The target was the SPX domain of vacuolar transporter chaperone complex subunit 4 from Saccharomyces cerevisiae. Its binding site combined a helical face, rich in acidic and nonpolar side chains, with a neighboring loop. The binder was a nanobody, numbered here sequentially, like the target, and not by an antibody scheme. All structures and outcomes were in silico predictions, with binding judged by a model's score for the interface.

Target sequence: MKFGEHLSKSLIRQYSYYYISYDDLKTELEDNLSKNNGQWTQELETDFLESLEIELDKVYTFCKVKHSEVFRRVKEVQEQVQHTVRLLDSNNPPTQLDFEILEEELSDIIADVHDLAKFSRLNYTGFQKIIKKHDKKTGFILKPVFQV

Starting nanobody: EVQLVESGGGLVQPGGSLRLSCAASGFTKKILVLSWVRQAPGKGLEWIGRIQYDGTANYNPSLESLVTISRDNSKNTLYLQMNSLRAEDTATYYCARGLLVIFGRLFVWQGGVWGQGTTVTVSS

The two are predicted to dock like this:
């Protein structure tokens, strides 16, 4: 199965607009090679690099926003648990329902963390694949130099 | 042909601030993405951040609280504002294009454009 089909079938629907535009990047690469008789120039390389960087920023910005939302929800649940535990010794102790609501909130957070991890992994694979395709088709090689 | 020239480096005391500039020339009106990187003496390259033509910036998480990247498109100039500087911020600072950060890994395109660098020394 082509990666573009895998991405389309595996994506999380709520996140669909924020995934790597893999087919667009692939089309940019293939169309510009075709228009230039299979010859890749420094100008085409610069254009492709900028397209790739813009896609990385889109994916990264979404991850950053979602991570912040998840972090805040974790802190809110943590505070609610602490409050609920303090009420155990009060004249109005928490009920089983109060704990079930917190448990459900935690389950929802865990599911969202799992979804964000899936999103990140699939996008990472997409970027690896488009870089490999670029290197193979153009002869221009992206080299890892240092870790951030 | 794009040329990138950094300036504004120098000696600064710990806790001080410094603003670096990068003058860009020769680009063709395409959307231009520019990065700041640094290299401390005897160390590898460290990516600081990136800014798009529309001003959208993304940063190395470990430096995000210390730096701000901006640009003035009317002057074709990129800026790096650094605050609360420490001795470990001593480095040569470069602006560049053709850099990519993929989930914490820095990749350099062989045909990328780099400035000559400007040296920042943080010392009392």
């Amino acid at each position: 199965m082509k990666f573009g089909e895998h991405l389309s079938k595996s994506l999380i629907r709520q996140y669909s607009y924020y995934y790597i535009s893999y087919d667009d990047l692939k089309t940019e690469l293939e169309d510009n090679l075709s228009k230039n008789n299979g010859q890749w120039t420094q100008e085409l390389e610069t254009d492709f690099l900028e397209s790739l960087e813009i896609e990385l920023d889109k994916v990264y910005t979404f991850c950053k926003v979602k991570h912040s939302e998840v972090f805040r929800r974790v802190k809110e649940v943590q505070e609610q648990v602490q409050h609920t535990v303090r009420l155990l010794d009060s004249n109005n102790p928490p009920t089983q329902l109060d704990f079930e609501i917190l448990e459900e909130e935690l389950s929802d957070i865990i599911a969202d963390v799992h979804d964000l991890a899936k999103f990140s992994r699939l996008n990472y694979t997409g970027f690896q694949k488009i870089i490999k395709k670029h290197d193979k088709k153009t002869g221009f090689i992206l080299k890892p130099v240092f870790q951030v | 042909e794009v040329q990138l020239v950094e300036s504004g480096g120098g000696l600064v005391q710990p806790g001080g601030s410094l603003r670096l500039s990068c003058a860009a020339s020769g680009f063709t009106k395409k959307i231009l993405v520019l990065s700041w990187v640094r290299q401390a003496p005897g160390k590898g390259l460290e990516w600081i951040g990136r800014i798009q033509y529309d001003g959208t910036a993304n940063y190395n998480p470990s430096l995000e609280s210390l730096v701000t990247i901006s640009r003035d498109n009317s002057k074709n100039t990129l800026y790096l504002q650094m605050n609360s500087l420490r001795a470990e911020d001593t480095a040569t600072y470069y602006c560049a294009r053709g850099l990519l950060v993929i989930f914490g890994r820095l990749f350099v395109w062989q045909g990328g454009v780099w400035g000559q660098g400007t040296t920042v020394t943080v010392s009392s």

Initially, binder R50 and R97 formed salt bridges with target D57 and E50. The nanobody's CDR3 covered nonpolar target residues, including L49, L52, L56 and I131, and made backbone hydrogen bonds with the target loop at K143 and V145.

The first mutant, L to K at position 32 in CDR1, was about level with the start by the score. Leucine had only grazed target E50. In a shifted pose, lysine formed a salt bridge with target D47, hydrogen-bonded to S51 and lay against E50 and I54. The charge suited this acidic surface, but contacts with target E53 and Y124 were lost elsewhere, perhaps offsetting the gain. The start remained the working design.

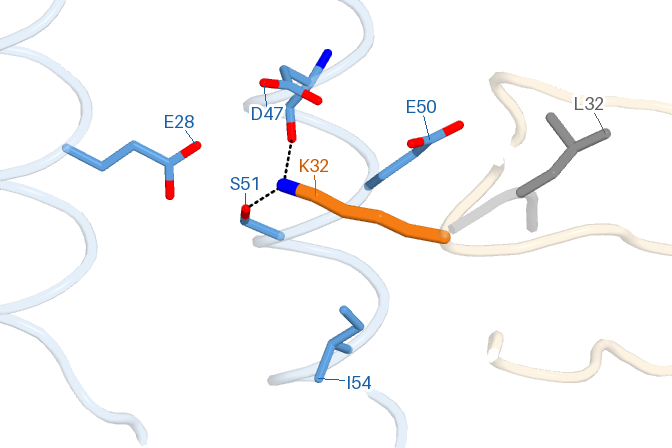
L to K at position 32, with the old side chain gray, the new one orange, and target D47, E50, S51 and I54 blue. Dashes in these pictures mark polar contacts in a single prediction; the text goes by what most predictions agree on, which may be fewer bonds.

Combining N to Y at position 58 in CDR2 with W to V at position 109 in CDR3 was computed to be unfavorable. Asparagine had hydrogen-bonded to target D57 and touched Y60, while tryptophan had covered target L49 and L142. The mutant could not be placed reliably, and either substitution might have been responsible.

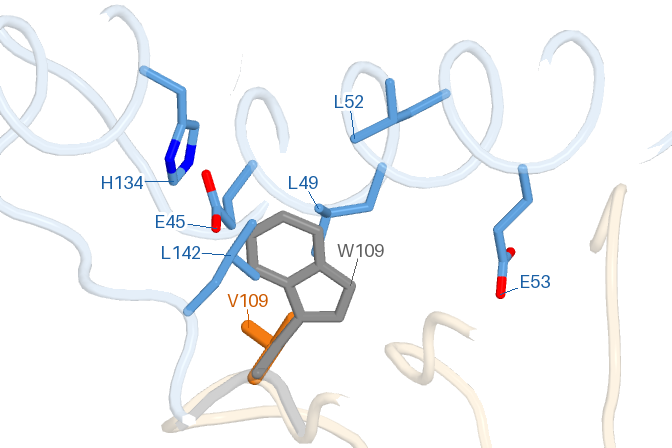
W to V at position 109, with target L49, L52 and L142.

The pair I to N at position 31 in CDR1 and L to W at position 100 in CDR3 was slightly inferior by the score. Residue 31 stayed at the margin of the interface. Residue 100 exchanged target E53 and L56 for L49 and L142, keeping L52. Binder K29 gained a salt bridge to target E50, but binder R97 and Q52 lost polar bonds. The bulky ring may have disturbed the fit, although its effect was not isolated.

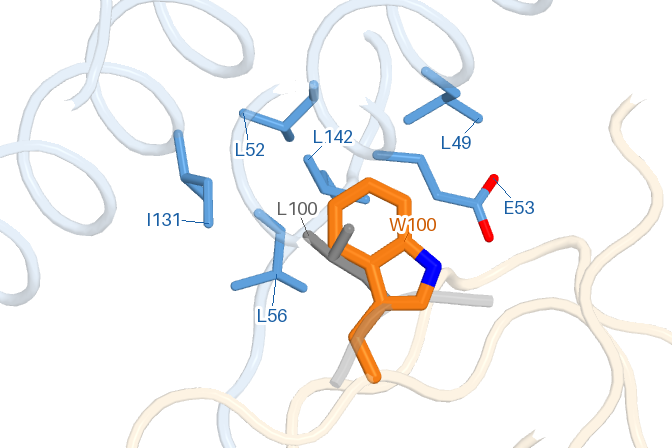
L to W at position 100, with target L49, L52, E53, L56 and L142.

Changing F to W at position 107 in CDR3 was computed to be roughly neutral. The larger ring kept phenylalanine's contacts with target L142, K143 and P144 and also reached I131. Other contacts came and went, including a lost hydrogen bond between binder Q52 and target D57.

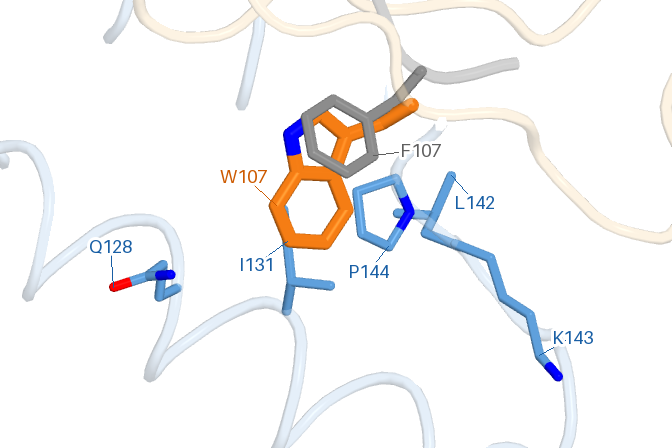
F to W at position 107, with target I131, L142, K143 and P144.

With F to M at position 107, the score again hardly moved. Methionine lay against target I131 and P144, giving up L142 and K143. A flexible nonpolar chain apparently served about as well as a ring.

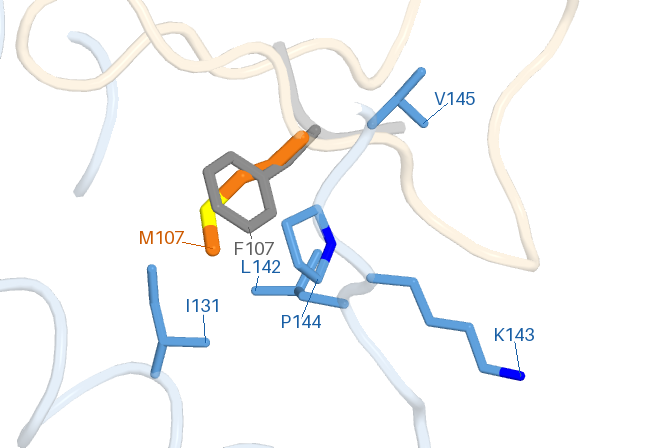
F to M at position 107, with target I131 and L142 through V145.

The substitution G to A at position 111 in CDR3 was computed to be unfavorable. The glycine backbone had hydrogen-bonded to target Q42, and the mutant gave no dependable arrangement of the complex. Glycine permits backbone angles and close approaches that a methyl group hinders, and either could have mattered here.

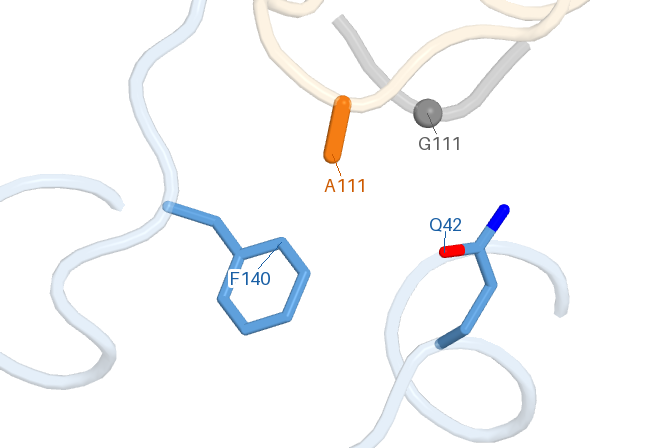
G to A at position 111, with target Q42 and F140.

The mutant with L to W at position 106 in CDR3 was comparable to the working design. Leucine's backbone hydrogen bond with target V145 gave way to packing against target F146, Q147 and V148. Binder R50 meanwhile lost its salt bridge with target D57, so the added packing may simply have balanced the lost polar bonds.

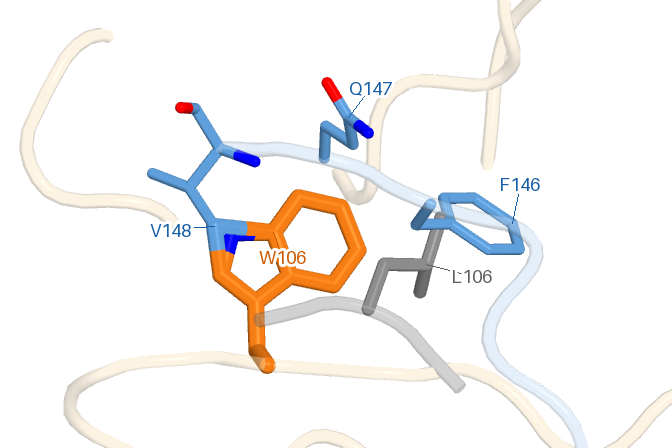
L to W at position 106, with target F146, Q147 and V148.

Changing W to P at position 109 was computed to be favorable, and this mutant became the working design. Proline touched target L49 and L142, just as tryptophan had. Binder L100 gained target L49 but lost L56, binder F107 gained target V145, and two backbone hydrogen bonds to the target loop disappeared. These contacts did not readily explain the improvement. Proline may have restrained CDR3 in a useful shape, as the valine tried earlier would not.

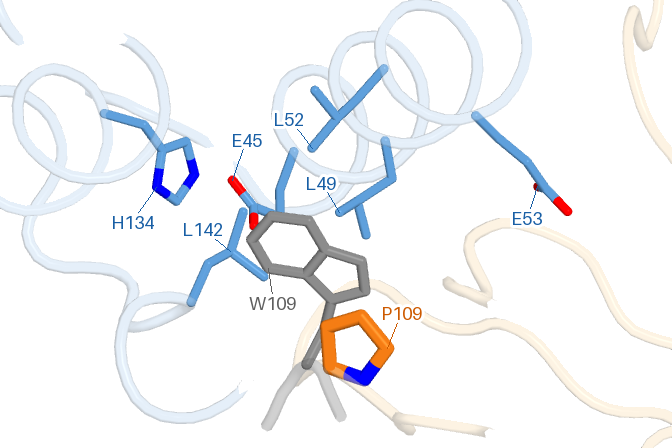
W to P at position 109, with target L49, L52 and L142.

On this background, F to Y at position 107 made little difference to the score and was not kept. Phenylalanine now rested on target V145, whereas tyrosine lay along L142, K143 and P144. The position seemed to accept a hydroxyl group without profiting from it.

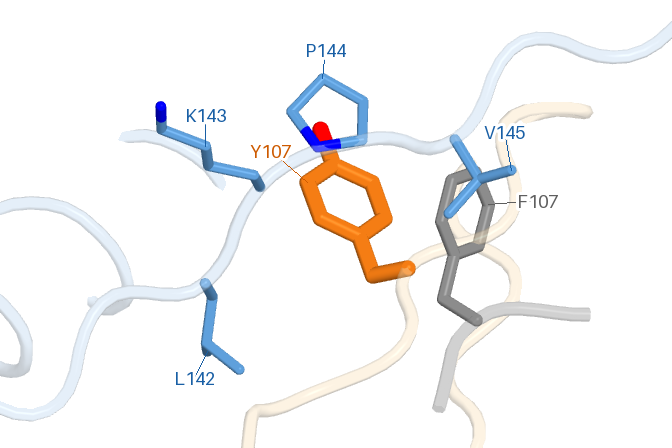
F to Y at position 107, with target L142, K143, P144 and V145.

The mutant with R to Y at position 105 in CDR3 was far inferior by the score. Arginine had made no persistent contact with the target, yet its replacement left the binding mode uncertain. Direct contacts offered no explanation, but the arginine may have supported the shape of CDR3 or supplied useful charge near an acidic target.

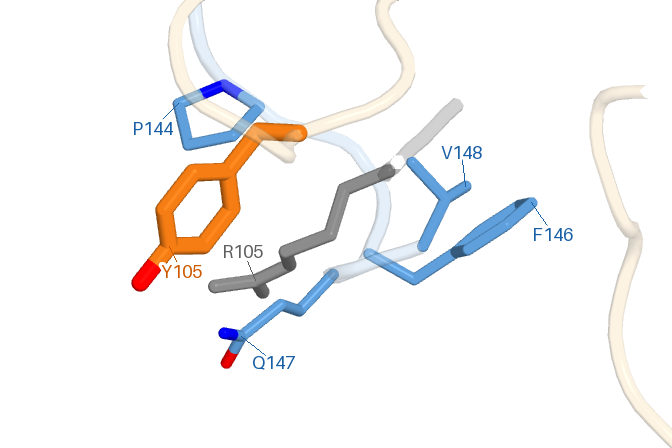
R to Y at position 105, with target P144, F146, Q147 and V148.

The substitution F to H at position 107 was computed to be about neutral and was set aside. Histidine kept the contact with target V145, suggesting that a smaller, more polar ring sufficed there.

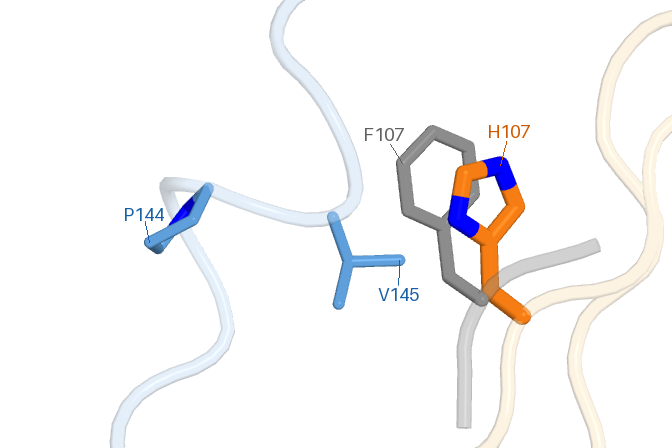
F to H at position 107, with target P144 and V145.

Together, N to L at position 58 and Q to E at position 110 in CDR3 were computed to be unfavorable. Leucine touched target D57 and Y60 but could not replace asparagine's hydrogen bond to D57. Glutamine had packed against target F140 and bonded through its backbone to Q42, while glutamate held no lasting contact. Both the lost bonds and the added negative charge were plausible costs, and they could not be separated.

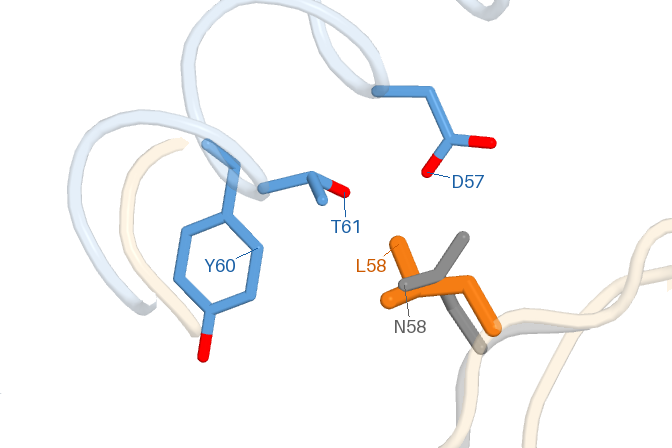
N to L at position 58, with target D57, Y60 and T61.

The pair L to K at position 32 and G to A at position 112 in CDR3 was superior by the score, and both joined P109 in the working design. Lysine retained leucine's backbone hydrogen bond to target E50 and its contact with I54. It added a salt bridge to target E28, a hydrogen bond to S51 and packing against E50. Alanine, like glycine, only brushed target Q42 and L49. Although the new contacts lay mostly at residue 32, lysine alone had been neutral in the starting design, so the gain could not be assigned to either substitution.

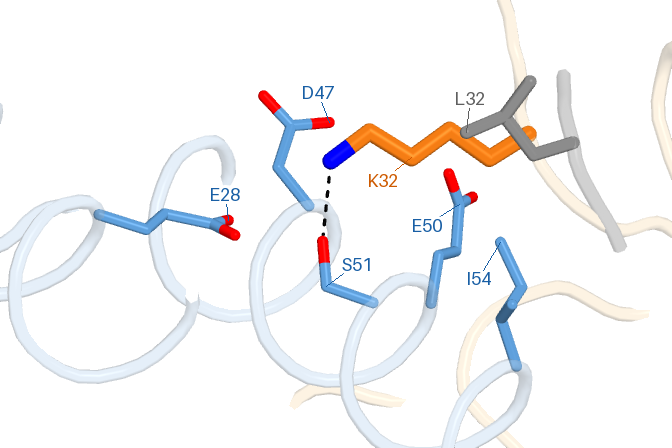
L to K at position 32, with target E28, E50, S51 and I54.

Changing L to A at position 100 was computed to be favorable and was carried forward. Leucine had contacted target L52 and E53, whereas alanine met L49 and E53 in a shifted pose. Binder K29 gained a salt bridge to target E43, and binder V33 a backbone hydrogen bond to target E50, while binder K32 lost its links to target E28, S51 and I54. The smaller side chain may have let the nanobody settle better against the helices, consistent with the slight setback of the pair that placed tryptophan here.

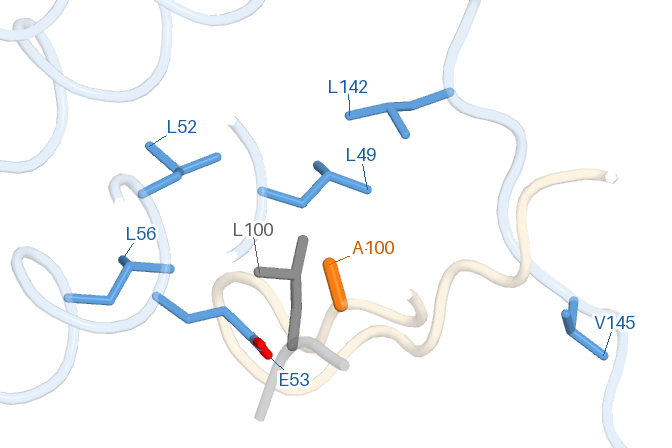
L to A at position 100, with target L49, L52 and E53.

This mutant, carrying K32, A100, P109 and A112, was the best of the series. It was far superior to the start by the score, and its interface was predicted with moderate confidence.

Final nanobody: EVQLVESGGGLVQPGGSLRLSCAASGFTKKIKVLSWVRQAPGKGLEWIGRIQYDGTANYNPSLESLVTISRDNSKNTLYLQMNSLRAEDTATYYCARGLAVIFGRLFVPQGAVWGQGTTVTVSS

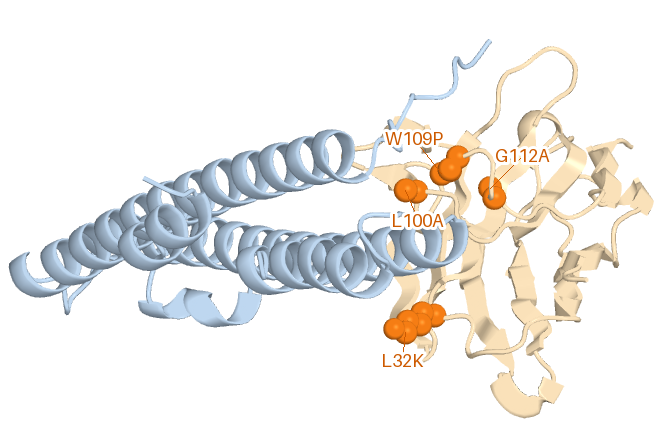
The final complex, with the target pale blue, the binder pale orange and the side chains that differ from the start as orange spheres.

Overall, the predictions favored a binder that met the acidic helical face with positive charges and hydrogen-bond donors. Binder K29 paired with target E43 and D47, binder R97 with target E50, and binder R50 with target E53 and D57, supported by the binder's K32, Q52 and N58. Nonpolar binder I102 and F103 covered target L52, L56, Y124, F127 and I131, while binder residues 105 to 108 followed the target loop.

Within CDR3, the predictions preferred a small side chain at 100 and proline at 109, accepted alanine at 112, and tolerated several rings or methionine at 107. Extra bulk at 106 or 107 brought no advantage. They argued against alanine in place of G111 and especially tyrosine in place of R105. Less certainly, because the evidence came from paired substitutions, they also disfavored losing asparagine at 58 or adding an acid at 110.